# Mutating a minibinder against YjhB

The target is the ADP-ribose pyrophosphatase YjhB, a NUDIX family protein from Bacillota.

Target sequence: MIKLNEKNHIFHIGERENHMIVRDCAGGIVFCGDRVLMILNDKHEWSFPKGVVRPGQKMTEIAVKRIKAEAGVDASIIAPCGKTKYEFFSVTRRKPVHNNVSWFVMKAEKDEVNASLSEGFVDARFFTIEEALETITYSQDKSLLMMAYQRYKEIV

Starting binder sequence: DDGSSDDDGDNIEELVDSQLLRYRKNGSPAVRRFAKLVLAAFANKDRSLMERLVELAKGDPELSRFASRAFKVFLQIMAEEAAAQ

This is the structural model for those sequences.
Amino acid sequence: MIKLNEKNHIFHIGERENHMIVRDCAGGIVFCGDRVLMILNDKHEWSFPKGVVRPGQKMTEIAVKRIKAEAGVDASIIAPCGKTKYEFFSVTRRKPVHNNVSWFVMKAEKDEVNASLSEGFVDARFFTIEEALETITYSQDKSLLMMAYQRYKEIV
Amino acid sequence: DDGSSDDDGDNIEELVDSQLLRYRKNGSPAVRRFAKLVLAAFANKDRSLMERLVELAKGDPELSRFASRAFKVFLQIMAEEAAAQ
Repeated sequence: MIKLNEKNHIFHIGERENHMIVRDCAGGIVFCGDRVLMILNDKHEWSFPKGVVRPGQKMTEIAVKRIKAEAGVDASIIAPCGKTKYEFFSVTRRKPVHNNVSWFVMKAEKDEVNASLSEGFVDARFFTIEEALETITYSQDKSLLMMAYQRYKEIV
Repeated sequence: DDGSSDDDGDNIEELVDSQLLRYRKNGSPAVRRFAKLVLAAFANKDRSLMERLVELAKGDPELSRFASRAFKVFLQIMAEEAAAQ
């Protein structure tokens, strides 16, 4: 860990404090029958559940945990699905943040949902694939859904 | 087993960032002023101001939930910065 042992002396003290923050995340595209789970946040955006993976945590365990925490769904992973990334400026940290998200195709046996208001989610539903494609807020998530559904059909 | 609260803090951080931007842009004059003070508390690492803002928000359930989330994120960021020193 030579670079870590250098302490990144250029980045820590006074001069390079505008360095970006990079975070690893894990999320799930959860199917129950021919329907897919989505969640609605307080910005009224429909998307898939995900969460930050801290050092030492396993991405697969975090993905399953976040599905339960955000939407109240018990799901199991059946395959990896790919990665997405996005960035934003964090006003609380005053730094750019880059999130790298690893996605998993998941299956649920029950379609009962319970959106977590305390986590900032105001609704959760299983949509038909057609409804989901019309409802998803971001085009990147539409592409992700299409890939996940193709993989799901090949396995299930 | 029940040690899940720290994970919630990381997910809440992005929510707080987005809520601050929304409140500054689309809030009433009072809400915009509240959001500016929260941002000032983060910028100046002013714990005392954050505590006062949490107390001030108790008259409005939505602001109270927001302020509680913001305080949790504030403490997390301060702890992370202290550990990096």

All structures and mutation effects described here come from computational prediction, not from measurement.

## The N-terminal loop and first helix

The binder's loop residue Asp7 forms a salt bridge with target Lys65. Does D7E undermine what the starting design already does well?

No, it is predicted to keep pace. Glu7 trades the bridge for a backbone hydrogen bond to target Arg66, while binder Asp8 loses its bridge to Arg66. These particular charge pairs seem dispensable, and the starting design stays.

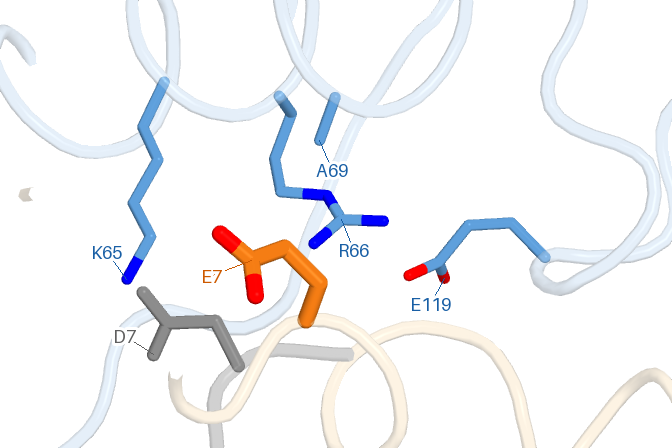
D7E near target Lys65 and Arg66, with the old side chain gray, the new one orange and target residues blue. Here and below, any dashes link polar atoms that lie close in one sampled model; the discussion ignores those that don't recur across predictions.

In helix 1, binder Glu13 pairs with target Arg23 and Arg93, and binder Leu20 rests against target Val91. Is a colleague right that E13G/L20R should bind more poorly?

Yes, predicted binding is far weaker, and no reliable pose emerges. Glycine removes a charge and tends to destabilize helices, while arginine adds charge at a hydrophobic contact. Either could be responsible.

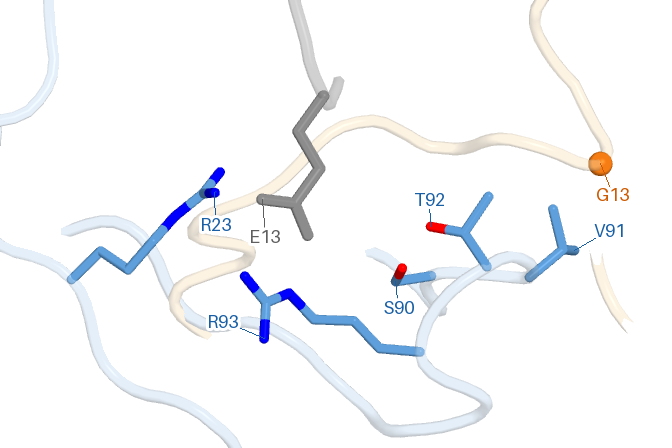
E13G overlaid on the earlier pose, near target Arg23 and Arg93.

A turn beyond the arginine-pairing Glu13, binder Asp17 hydrogen-bonds to target Ser90 and Thr92 and to the backbone of Val91 and Thr92. True or false: E13D/D17V would boost predicted affinity?

False; it falls steeply, and the mutant cannot be placed with confidence. The shorter Asp13 may reach its partners poorly, and valine's side chain cannot hydrogen-bond, but the two effects are not separated.

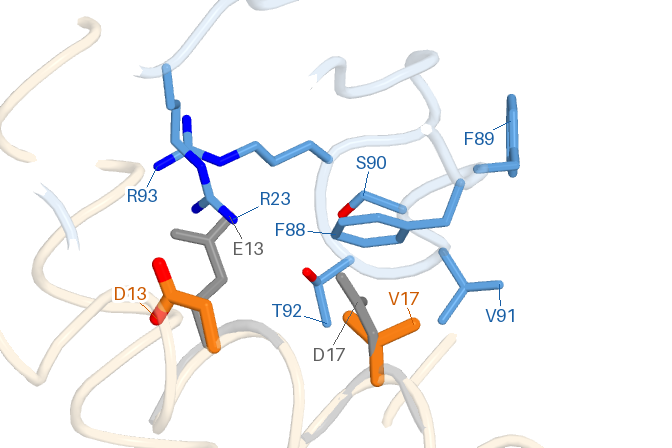
E13D/D17V overlaid on the earlier pose, near target Arg23 and Phe88 through Arg93.

The binder's Ser4, in the loop, has no lasting target contact, and its Asn11 lies against target Arg66 at the start of helix 1. Is there any binding penalty from S4W/N11P?

None is predicted, and no bonus either. Trp4 only grazes target Gln57, and Pro11 brushes target Arg66 and Glu119. A new salt bridge from binder Glu14 to target Arg23 may offset those the loop loses. Neither mutation is kept.

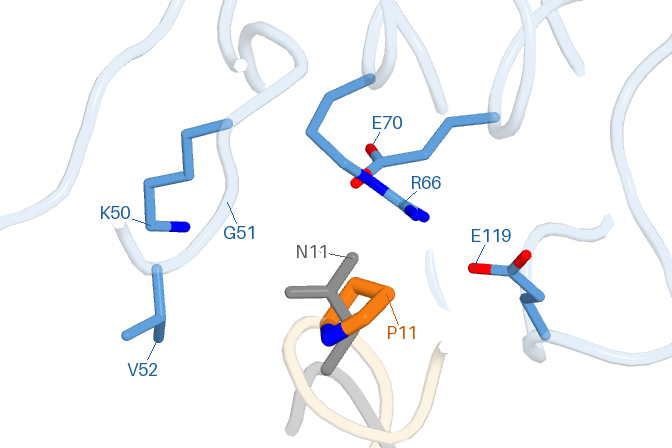
N11P near target Arg66 and Glu119.

Binder Glu14 hydrogen-bonds to target Tyr86 and lies against Tyr86 and Phe88, while binder Asp17 holds the target's Ser90 to Thr92 stretch. Does E14V/D17L undermine this arrangement?

Yes, severely in the prediction, which yields no trustworthy pose. Replacing both carboxylates with hydrocarbon plausibly strips helix 1 of hydrogen bonds that position it.

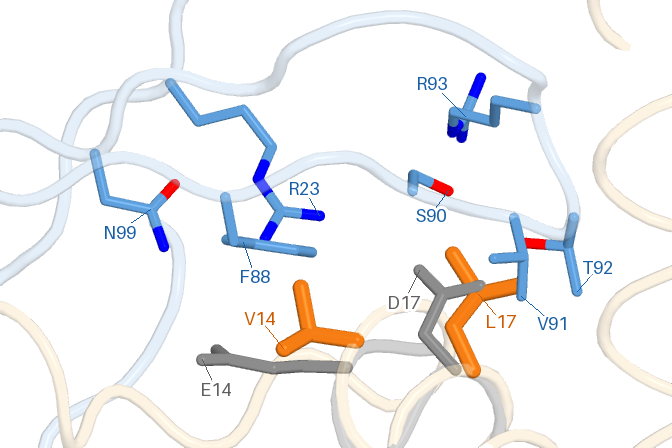
E14V/D17L overlaid on the earlier pose, near target Phe88, Ser90 and Thr92.

## Around target Val91 and Thr92

The binder's Phe42, in helix 2, leans on target Thr92, which its Val73, in helix 4, scarcely reaches. A colleague expects F42T/V73L to bind more poorly. Is that so?

No, modelled binding is comparable, and the starting design stays. Thr42 nearly loses touch with Thr92 as Leu73 settles against it, so the larger side chain may compensate for the smaller.

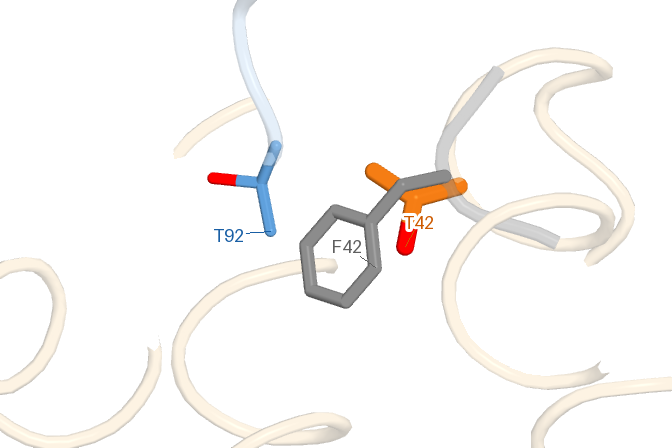
F42T beside target Thr92.

Binder Leu39, also in helix 2, contacts target Val91. True or false: L39A would raise affinity?

False; computed affinity stays level, and Leu39 is retained. Ala39 hardly reaches Val91, while binder Val73 gains contact with target Thr92. The leucine's contact appears minor or easily replaced.

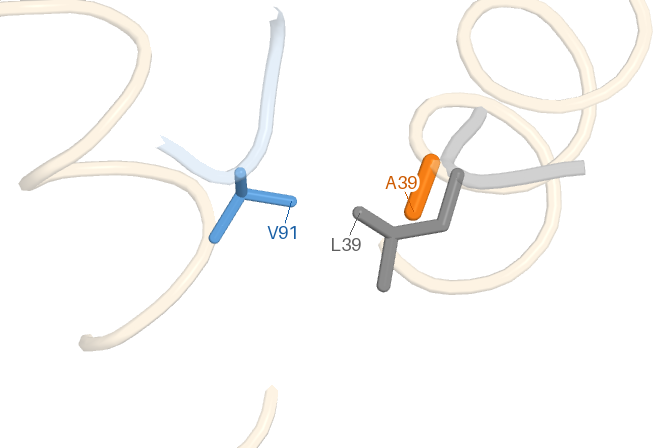
L39A beside target Val91.

Binder Asp17 hydrogen-bonds around target Val91, and binder Leu21, a helical turn later, rests on that valine. Does D17L/L21K carry a binding penalty?

The prediction shows neither penalty nor bonus, so the mutant is set aside. Leu17 lies against target Phe88, Ser90 and Thr92, and Lys21 finds no stable partner. Nonpolar contact may substitute for the aspartate's hydrogen bonds. Tolerance of D17L here casts suspicion on E14V in the earlier pair, without proving it responsible.

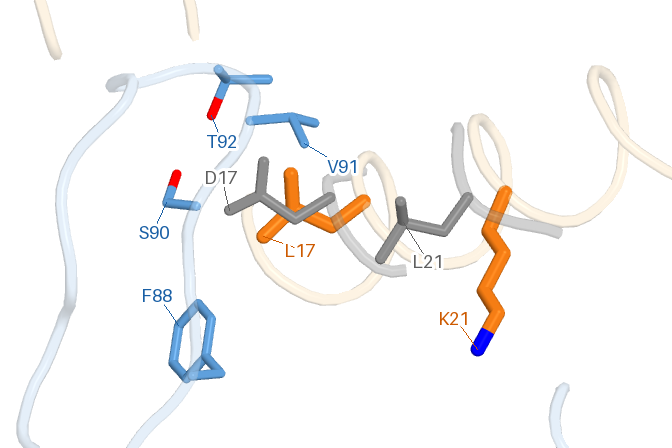
D17L/L21K near target Phe88, Ser90, Val91 and Thr92.

## Around target Lys50 to Arg54

In the binder's loop, Asp6 has no steady partner, while Asp10 touches target Val52 and forms a salt bridge with target Arg54. Does D6P/D10A undermine what the design does well?

No, it builds on it, with a large predicted gain, and becomes the best design so far. The pose shifts: Pro6 meets target Arg54, Ala10 nestles against target Lys50 and Gly51, and the backbone of binder Asp8 hydrogen-bonds to that of target Val52. A small, uncharged side chain may let the loop fit against this strand while proline stiffens it, though neither mutation is tested alone.

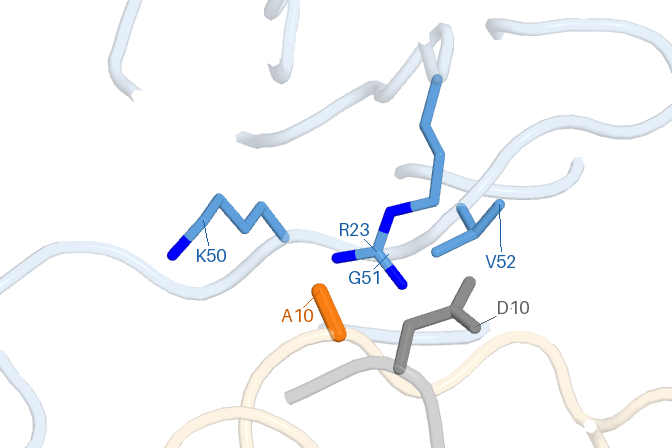
D10A near target Arg23, Lys50, Gly51 and Val52.

Binder Asn11 now hydrogen-bonds to the backbone of target Glu119 and Gly120 and touches Phe121. Is a colleague right to expect weaker binding from N11I?

Yes, much weaker in the model. Ile11 instead contacts target Cys25 and Lys50 through Val52, and binder Asp7 and Asp8 lose their backbone bonds to target Arg54 and Val52. The branched hydrophobic side chain may pull the loop out of its favorable arrangement. Asn11 stays.

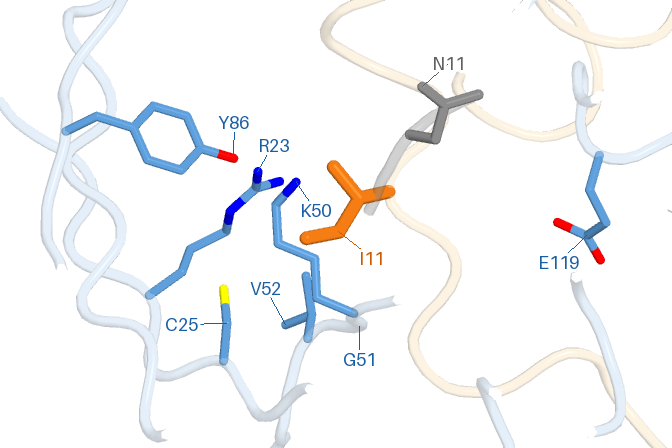
N11I near target Cys25, Lys50, Gly51 and Val52.

## Helix 4, helix 1 and the adjoining loop

Binder Ile77, in helix 4, lies against target Arg93. True or false: I77Q would boost affinity?

True, predicted affinity goes up, and I77Q joins D6P/D10A in the best design so far. Gln77 keeps the Arg93 contact and adds a hydrogen bond to target Thr92, while the backbone of binder Ala10 gains one to target Arg23. An amide probably suits this polar patch better than pure hydrocarbon.

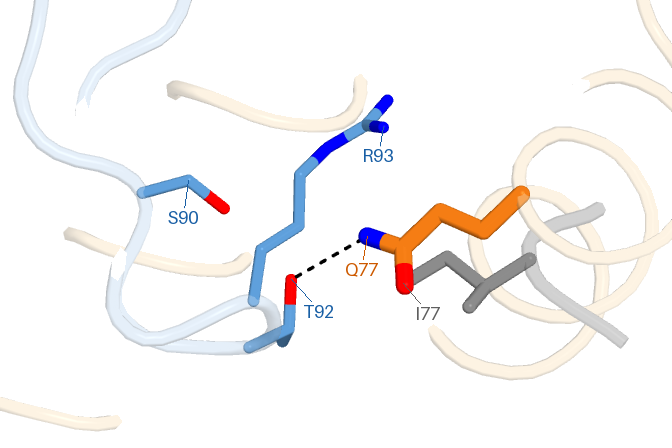
I77Q near target Ser90, Thr92 and Arg93.

Binder Ala10 sits against target Lys50 and Gly51, and both its backbone and binder Gln76, in helix 4, hydrogen-bond to target Arg23. Is there any binding penalty from A10D/Q76H?

Yes, a large one is predicted. The pose shifts, Asp10 regains its bridge to target Arg54, and His76 gives up Arg23 and merely skims target Arg93. The restored bridge apparently cannot repay what is lost, although either mutation could be to blame. Both are dropped.

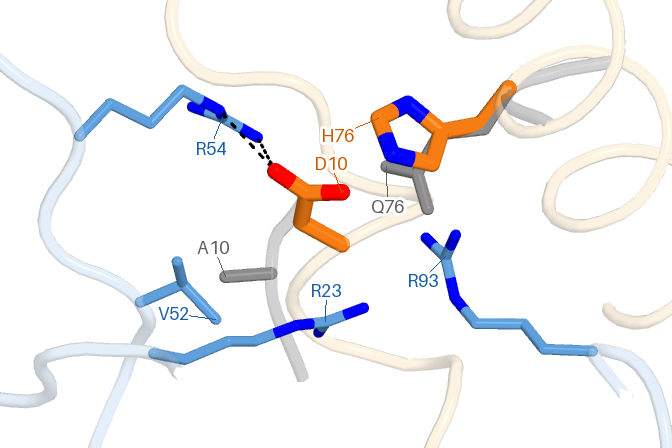
A10D/Q76H near target Arg23, Val52, Arg54 and Arg93.

In helix 1, binder Leu21 still rests on target Val91. Does L21V undermine the best design so far?

Yes, computed binding weakens, so Leu21 stays. Val21 is probably too short to cover Val91, which it only just touches. Lys21 also lost this contact without a net cost, but alongside Leu17 and in the earlier design, so the contact's value may depend on its surroundings.

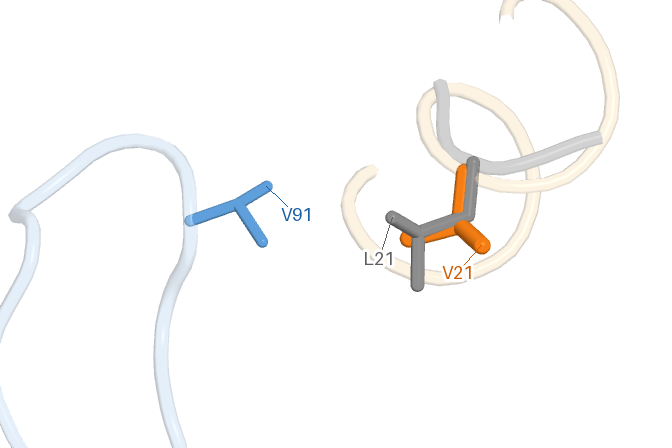
L21V beside target Val91.

Binder Pro6 leans on target Arg54. Binder Glu13 bridges target Arg23 and Arg93, touches Phe88 and hydrogen-bonds to Ser90. Does P6D/E13D bind more poorly, as a colleague thinks?

Yes, the prediction agrees, and the mutant is not kept. In a shifted pose, Asp6 has no lasting contact, and Asp13 keeps the salt bridges but loses Phe88 and Ser90. Length may therefore matter as well as charge at position 13, though removing the proline could also explain the decline.

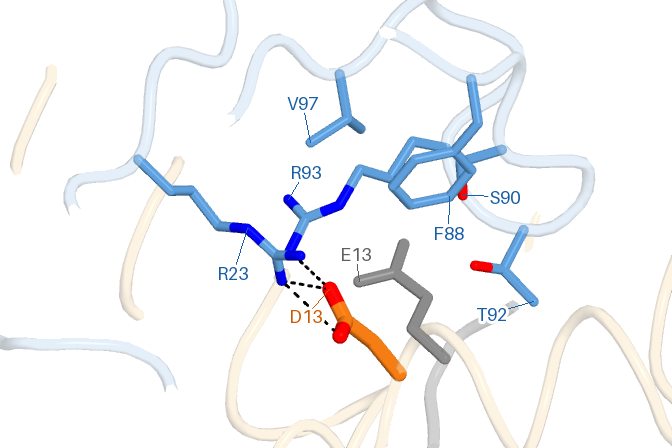
E13D near target Arg23, Phe88, Ser90 and Arg93.

Binder Gln76 hydrogen-bonds to target Arg23. True or false: Q76Y would improve affinity?

False; modelled affinity goes down, and Gln76 stays. Tyr76 lies against target Arg54 instead, binder Ala10 loses its bond to Arg23, and binder Glu13 loses target Phe88 and Ser90. The bulky ring seems to disturb the network around Arg23.

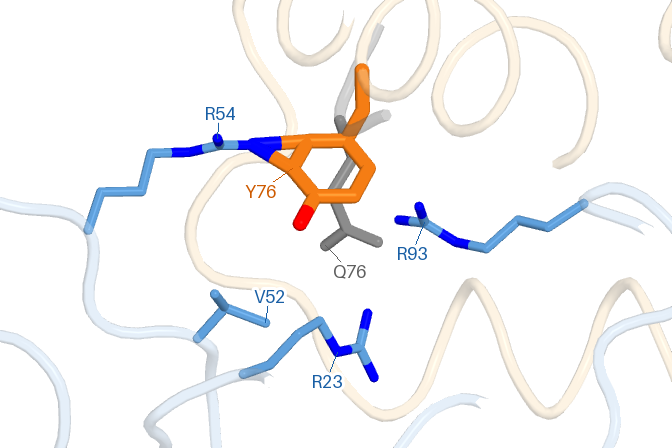
Q76Y near target Arg23 and Arg54.

The methyl side chain at binder Ala10 marks where the loop meets target Lys50 and Gly51. Does A10S bring a binding penalty?

Yes, a penalty is predicted, so Ala10 is retained. Ser10 hydrogen-bonds to target Glu119 instead, and the loop's backbone bonds change partners. Even a small polar group may draw the loop out of place, consistent with the poorer designs that carry aspartate here.

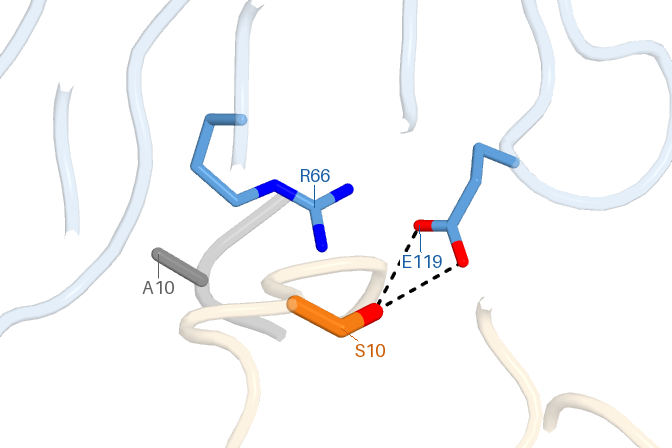
A10S near target Arg66 and Glu119.

Binder Glu13 pairs with target Arg23 and Arg93 and also reaches Phe88 and Ser90. Does E13N undermine the best design so far?

Yes, predicted binding drops sharply. Asn13 manages only a hydrogen bond to Arg93. Losing both charge and reach is the likely cause, in keeping with the declines of the mutants containing Gly13 or Asp13. Glu13 stays.

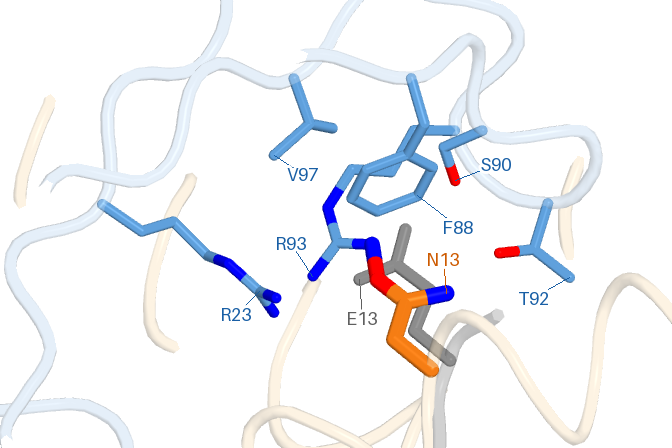
E13N near target Arg23, Phe88, Ser90 and Arg93.

Binder Glu14 hydrogen-bonds to target Tyr86 and lies against Tyr86 and Phe88, while binder Arg65, in helix 4, contacts target Leu117. Is a colleague right that E14D/R65M should bind more poorly?

Yes, far more poorly by the prediction, and it is discarded. Asp14 keeps Phe88 but loses Tyr86, whereas Met65 still contacts Leu117. The shortened acid is the likelier cause, although its effect is not isolated.

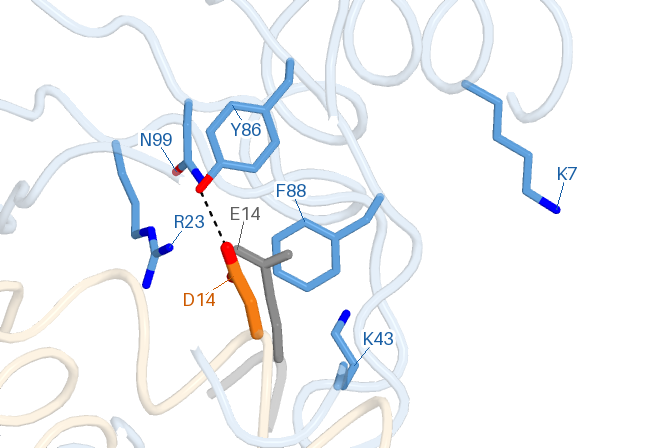
E14D near target Tyr86 and Phe88.

## What the target wants from a binder

The best design overall carries D6P/D10A/I77Q. It is predicted to bind far better than the start, with a confidently modelled interface.

Its sequence: DDGSSPDDGANIEELVDSQLLRYRKNGSPAVRRFAKLVLAAFANKDRSLMERLVELAKGDPELSRFASRAFKVFLQQMAEEAAAQ

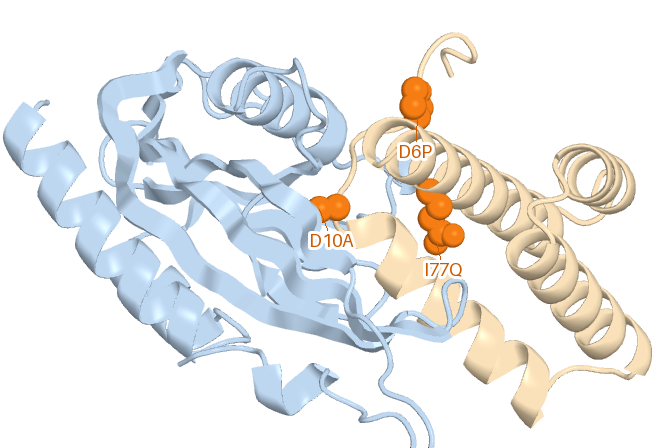
The whole complex, with the target pale blue, the binder pale orange and the D6P/D10A/I77Q side chains as orange spheres.

The predictions favor full-length glutamates on binder helix 1: Glu13 to engage target Arg23 and Arg93 and, on less direct evidence, Glu14 to reach target Tyr86. Binder Leu21 is preferred over valine against target Val91. Binder Asp17 hydrogen-bonds to the neighboring target backbone, though leucine is tolerated there in one combination.

In the binder's loop, they favor a small, nonpolar Ala10 against target Lys50 and Gly51, accompanied by Pro6, with asparagine rather than isoleucine following at position 11. On helix 4, they favor glutamines at 76 and 77, hydrogen-bonding to target Arg23 and Thr92 respectively. Binder positions 4, 7, 39, 42 and 73 appear more forgiving, at least in the starting design.

The predictions argue against shortening or neutralizing the two glutamates, putting a polar side chain at position 10, or replacing Gln76 with a ring.